User: Here is the target, a TY-Chap central domain-containing protein from Chloroflexota: MVFKRPAKKQNEADLQSYASTVAQILLGIGIDPQQAAMPVQQGYGWNFKRGSALVEIYIAVHEGVGYLQVLSPLIELPQANLLPLYRRLLEINLQITAAALGIHNDVVYVFHERPLEGMDAKEAGDIINMIGGYADDLDDKLVQEFGGRLYGRI
And the starting nanobody: QVQLVESGGGLVQAGDSLRLSCAASGRTSEIYAMAWFRQAPGKEREFVAAIILNIDDTYYADSVRGRFTISKDNAKNTVNLRMNSLKSEDTAIYYCAAMLGGPFPRPWREGDYNYWGQGTQVTVSS

Folding the sequences together gives this model.
């Protein structure tokens, strides 16, 4: 029998404190957090470019629990050759640490999601840098091997 | 809640340049991206260009890359499309569109855009 611990519910003051932490991390890596702030319907969002890669950061709430989400789009799916690509994505998922590859609306993303509770600024900064690094390493390789288009190359 | 008004369309000759403008009003602070789409007679509407407003990141369809430039003017809440080296196949109604913020944006997908202008006609004669 597995017992699940109740998740801590987040209030707006907690979310604002975590958003300030993300803003300070962005400053520390040379990104103006006011320029990087983007509109979202709920929570907080930032985006910036690292090389050719777009990095998106969200503070979001799911069922009362706050999460940090960091993701970067890689490629739009090709129209053919999908099965070998899907197998490759699954294989890469066992090779990368604290990150995953997934597909949403025909776009492949690399992403990390974790609860806000217990997160410190160094950990969050490391996550942001890691996702940017994976995105920069993988997007061209996937297009070269499987086709498709880099995100934004229409 | 957001209104978009295009201007700058007209009749030009192949090789000419033209500048379209899109003025946004209403709740413009909620806009993540603005874009131009176009529809030629008898064809489906297609993506032309988009800009992510906070970081000035731009996207172009292959058919216009290198010839068209999208830019913004924050002081006027406008987005412009500078169209150079126009061809007869650029003839279309050009629509401005605005996308609200949210996860998983696809700036090239018309289905992701929440608000649309009425369109402005561009005609390129040979």
Where do they meet?

Advisor: The binder's CDR2 lies against target Q35 to M38, N47 and K49. Its CDR3 reaches from target Q41 across a strand surface to E76 and the tail around Y151. Numbering runs sequentially along each chain, without an antibody scheme. All structures and binding outcomes here are computed estimates, and none has been measured.

User: What does F104G+P105F do? Binder F104 rests against target H104 and Y109, while binder P105 touches target E56 and makes a backbone hydrogen bond to Y151.

Advisor: The variant is a poorer predicted binder, so the start remains the baseline. The glycine's backbone bonds to target N105, but the new phenylalanine only grazes the surface and the Y151 bond disappears. Losing that bond along with the original ring's packing may be the cost, though the replacements cannot be separated.

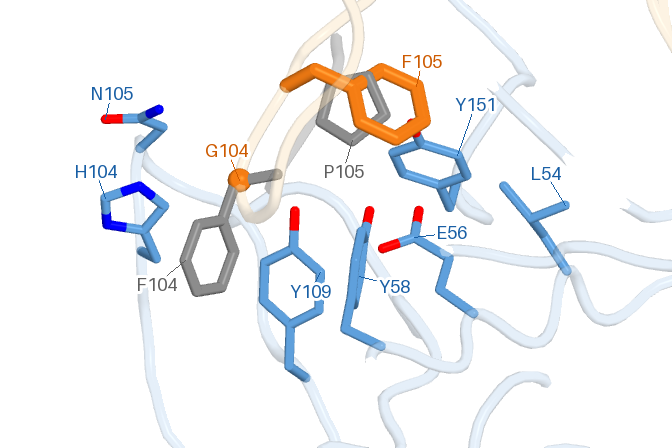
F104G+P105F near target E56, H104, N105, Y109 and Y151, with old side chains gray, new ones orange and target residues blue. Dashes in these pictures mark polar contacts in a single prediction; the text follows the consensus of the predictions, so the two can differ.

User: How about E30F+G102D? Binder E30 brushes target P39, and G102 brushes P39 and Y58.

Advisor: Predicted affinity is lower, and the baseline stands. Both new residues remain marginal, with D102 near target Q41 and Y58. The contacts do not explain the drop.

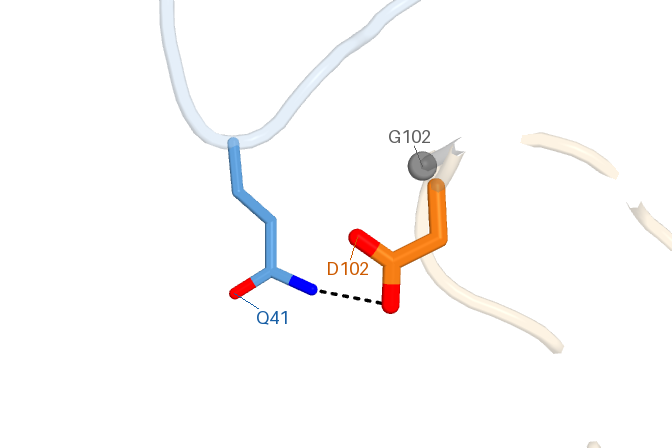
G102D beside target Q41.

User: And D56E+F104I? Binder D56 has no stable contact, and F104 lies against target H104 and Y109.

Advisor: This is expected to be a stronger binder and becomes the baseline. The new glutamate also lacks a stable partner. The isoleucine touches target L71, P73, H104, V107 and Y109, and its backbone bonds to target E56 and N105. Binder R106 gains a salt bridge to target D106. These contacts might help, but neither replacement can claim the gain alone.

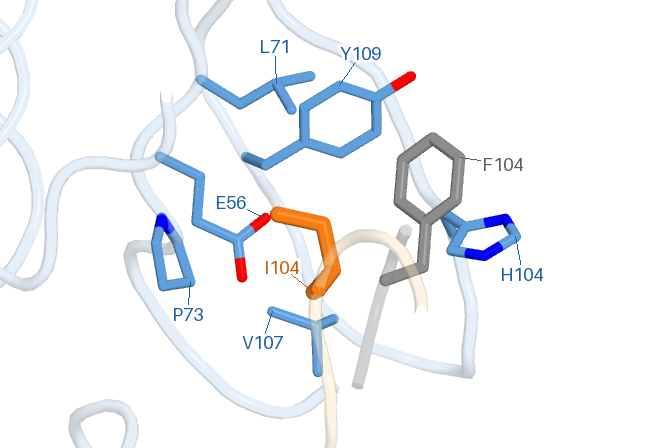
F104I among target E56, L71, P73, H104, V107 and Y109.

User: What about P103R+W108Y? Binder P103 skims target E56, Y58 and H104. W108 hydrogen-bonds to target E76 and nestles against it, Y151, G152 and I154.

Advisor: The pair is expected to help, and both carry forward. Y108 preserves the tryptophan's contacts, while R103 lies along target Y58 and hydrogen-bonds to Q69. Arginine's long reach and polar tip offer a plausible explanation, although the tyrosine may contribute too.

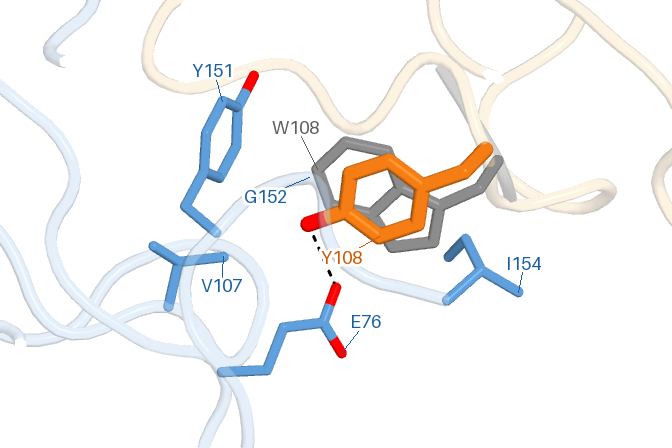
W108Y beside target E76, V107, Y151, G152 and I154.

User: What happens with I104G? The binder's isoleucine contacts target L71, P73, H104, V107 and Y109, with backbone bonds to E56 and N105.

Advisor: Predicted affinity is about the same, so the isoleucine stays. Glycine retains only glancing contacts, while binder D62 regains a backbone bond to target I154. Either that compensates, or the isoleucine contributes less than its contacts suggest.

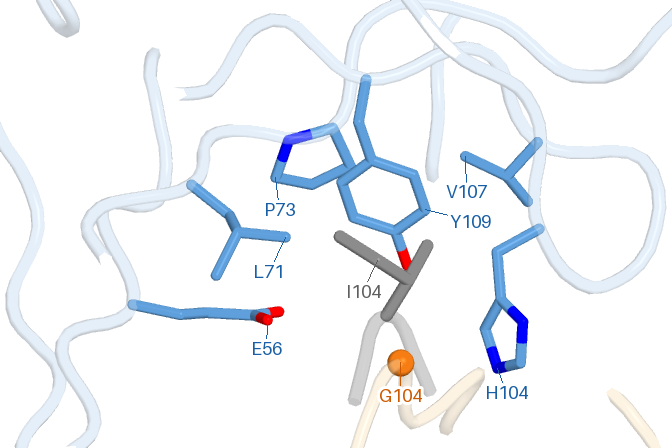
I104G near target E56, L71, P73, H104, V107 and Y109.

User: And I104F, replacing that same isoleucine with the original residue?

Advisor: It is a better predicted binder and becomes the baseline. The ring meets target L71, H104 and Y109. Elsewhere, binder Y32 switches its hydrogen bond from target N47 to E56, and binder I52 reaches target L54. An aromatic ring probably suits this partly aromatic patch. The earlier gain from D56E+F104I may therefore have come from D56E, or depended on the residues then present.

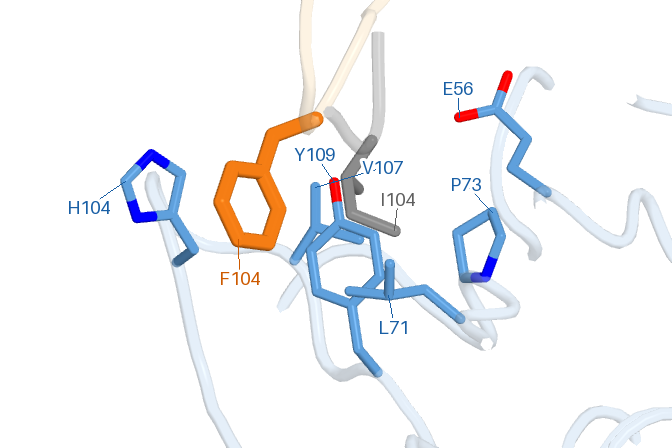
I104F near target E56, L71, P73, H104, V107 and Y109.

User: What does G101M do? Binder G101 makes a backbone hydrogen bond to target Q41.

Advisor: The result is expected to be a much weaker binder, so glycine stays. Methionine touches target M38, P39, V40 and Y58, but the Q41 bond goes, as do contacts from binder Y32, I52 and N54. A side chain here probably displaces the loop, outweighing the added packing.

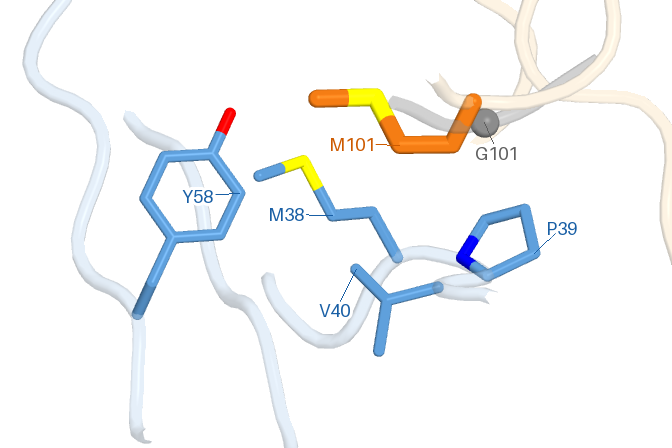
M101, from G101M, against target M38, P39, V40 and Y58.

User: How does D57H fare? Binder D57 lies against target K49 and forms a salt bridge with it.

Advisor: There is no real change in predicted affinity, and the baseline is kept. Histidine still touches K49 and hydrogen-bonds to it, so a polar partner seems sufficient without a negative charge.

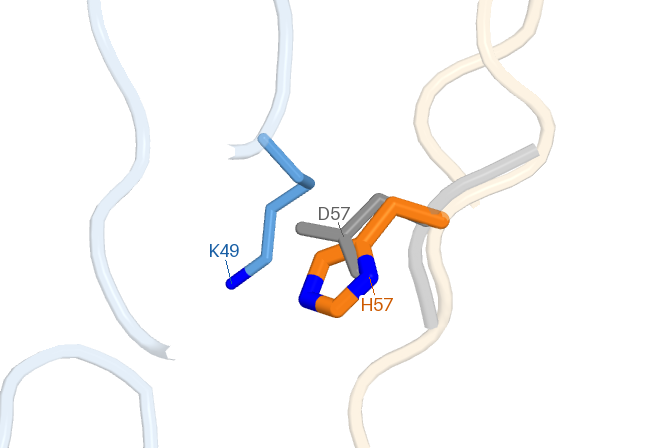
D57H beside target K49.

User: And I55L+G101E? Binder I55 sits against target N47 and F48, and G101 has its backbone bond to Q41.

Advisor: Predicted affinity is far lower, and neither is adopted. Leucine keeps the same partners, whereas glutamate loses the Q41 bond. That echoes G101M and points toward a need for glycine, without clearing the leucine.

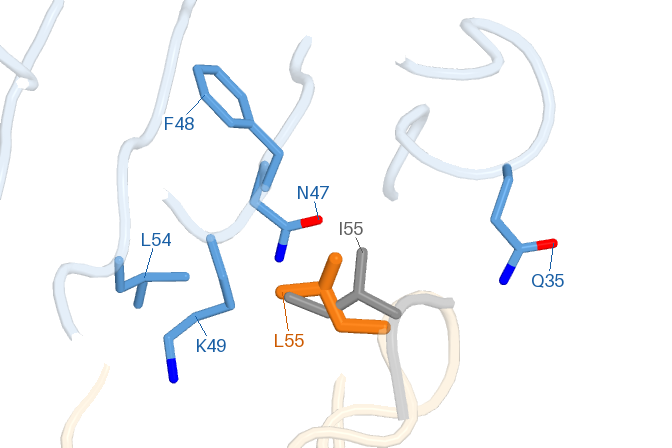
I55L near target Q35, N47, F48, K49 and L54.

User: What about I31R+P107L? Binder I31 only brushes target P39, and P107 does the same with Y151.

Advisor: Together they are expected to hurt badly, leaving the baseline in place. The new residues also make little contact. However, binder R103, Y108 and R109 lose their holds on target Y58, Y151 and E76 respectively, though R103 gains a salt bridge to E113. The proline's rigidity may shape CDR3, but I31R could share responsibility.

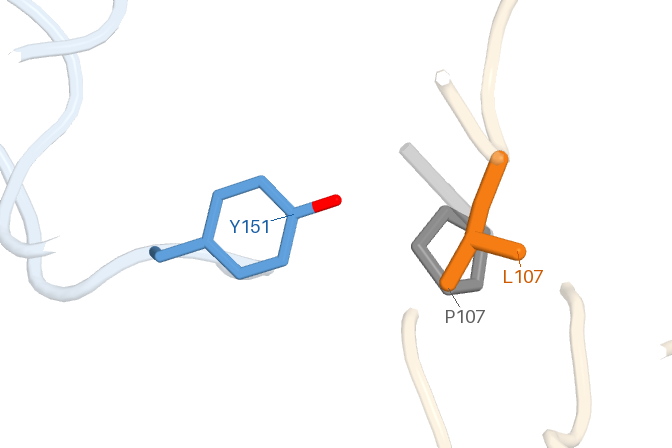
P107L beside target Y151.

User: What comes of S29F? Binder S29 grazes target P39.

Advisor: Predicted binding is essentially unchanged, so serine stays. Phenylalanine also just grazes P39, apparently too far out for its bulk to matter.

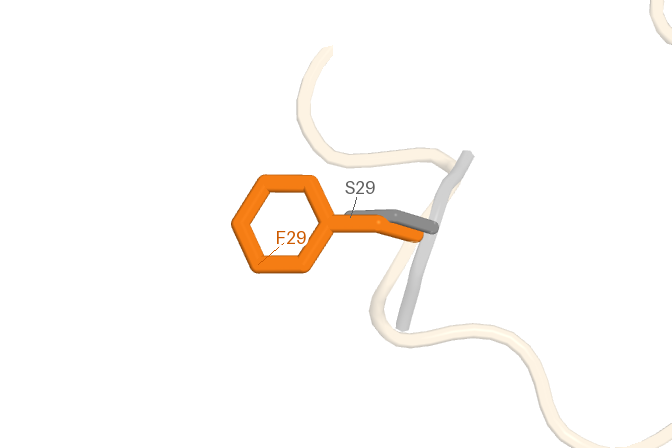
S29F, with no target residue close enough to be drawn.

User: And L100E+P105V? Binder L100 has no lasting contact. P105 touches target E56 and bonds through its backbone to Y151.

Advisor: This is an equally good predicted binder, or nearly so, and the baseline holds. E100 hydrogen-bonds to target Q41, and valine keeps the Y151 bond. Binder R106 gains a salt bridge to target E76, while binder Y32, I52 and I55 lose contacts. Gains and losses may cancel.

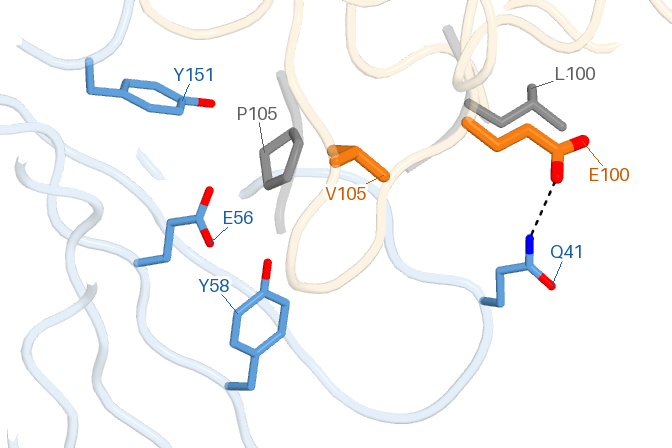
L100E+P105V near target Q41, E56, Y58 and Y151.

User: How about S29T+I52L? Binder S29 skims target P39, and I52 rests against target L54.

Advisor: Predicted affinity holds about level, and neither is kept. Threonine stays peripheral and leucine still meets L54. These conservative swaps seem tolerated despite a few lost contacts elsewhere.

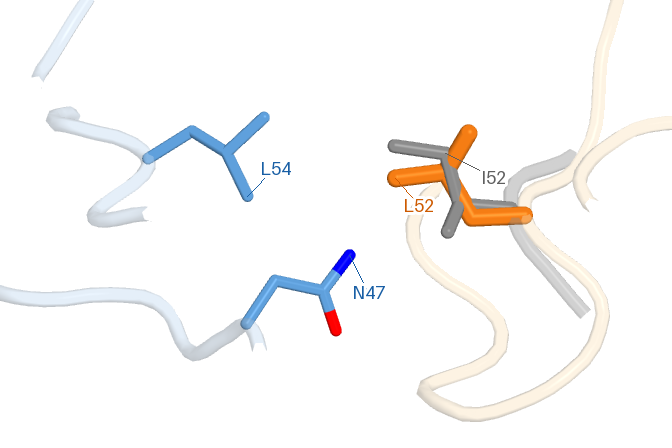
I52L beside target N47 and L54.

User: What does Y108E+R109T do? Binder Y108 hydrogen-bonds to target E76 and fits against Y151, G152 and I154. Binder R109 forms a salt bridge with E76.

Advisor: It gives a far poorer predicted binder and is dropped. Threonine finds no stable partner, and glutamate puts a negative charge beside target E76. Repulsion and the loss of aromatic packing are likely causes, though the replacements are not separated.

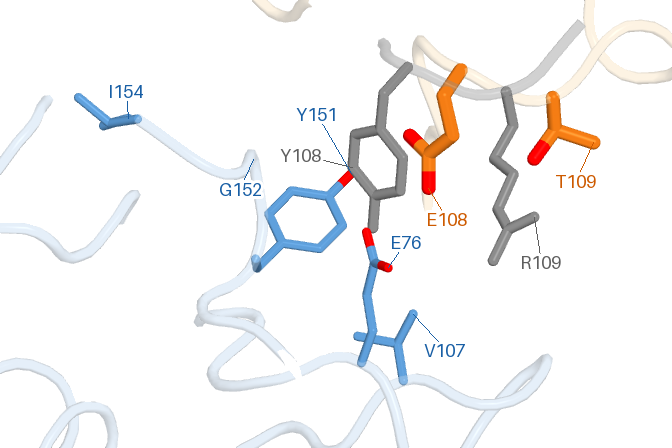
Y108E+R109T near target E76, V107, Y151, G152 and I154.

User: And N54G+R103S? Binder N54 touches target M38 and hydrogen-bonds to N47 and the backbone of Q35, A36 and A37. R103 contacts target Y58 and Q69, bonding to the latter.

Advisor: This is expected to be a much weaker binder, so the baseline remains. The prediction finds no reliable way to place it on the target, so new contacts cannot be described. Removing polar anchors from both loops is a plausible cause, with each one's share unknown.

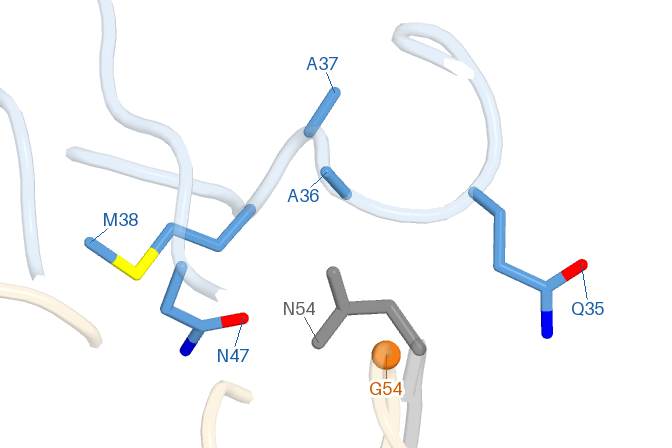
N54G near target Q35, A36, A37, M38 and N47.

User: What about P105W+R109W? Binder P105 touches target E56 and has its backbone bond to Y151, while binder R109 pairs with target E76.

Advisor: Predicted affinity is much the same, and the baseline stays. W105 preserves the Y151 bond, while W109 has no stable contact. The salt bridge thus seems dispensable here, making Y108E the likelier culprit in its earlier round.

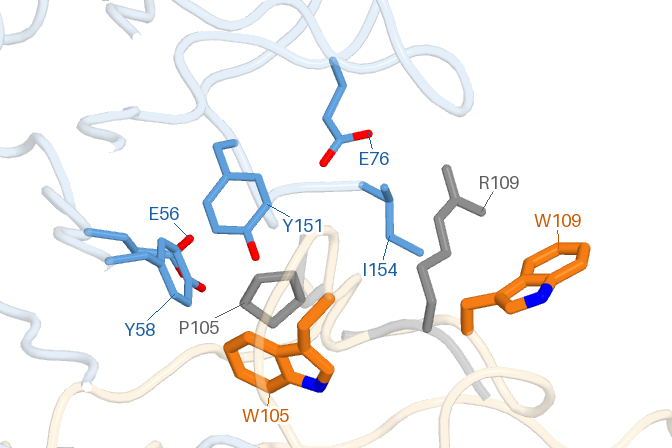
P105W+R109W near target E56, Y58, E76, Y151 and I154.

User: Which design comes out best overall?

Advisor: The baseline from the I104F round, which carries D56E+P103R+W108Y relative to the start. It is a far better predicted binder, with a confidently modelled interface.
Its sequence is: QVQLVESGGGLVQAGDSLRLSCAASGRTSEIYAMAWFRQAPGKEREFVAAIILNIEDTYYADSVRGRFTISKDNAKNTVNLRMNSLKSEDTAIYYCAAMLGGRFPRPYREGDYNYWGQGTQVTVSS

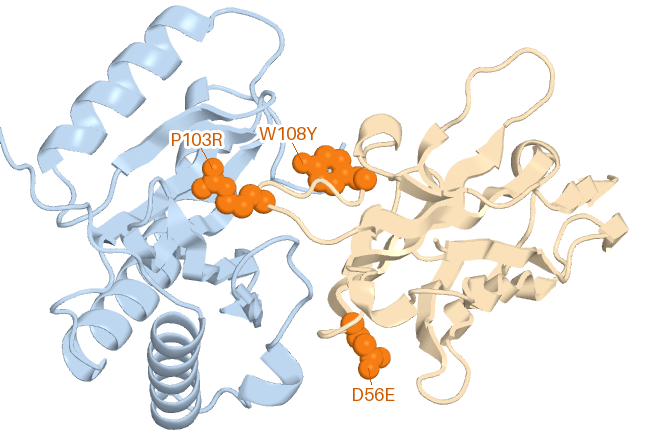
The final complex, with the target pale blue, the binder pale orange and side chains differing from the start as orange spheres.

User: So what does this target want from a binder?

Advisor: In CDR3, the predictions favor glycine at 101, bonding to target Q41, and phenylalanine at 104, against target L71, H104 and Y109. They also favor an aromatic hydrogen-bond donor at 108, between target E76 and the tail. Arginine at 103, reaching target Y58 and Q69, and proline at 107 look worth keeping, on evidence from paired replacements. Binder position 105 can vary, apparently provided its backbone still bonds to target Y151.

In CDR2, the models favor asparagine at 54 for the target's Q35 to A37 backbone, aliphatic side chains at 52 and 55, and a polar partner for target K49 at 57. Glutamate at binder 56 is retained without a clear role. The predictions argue against bulk at binder 101, negative charge beside target E76, and stripping binder N54 and R103 together.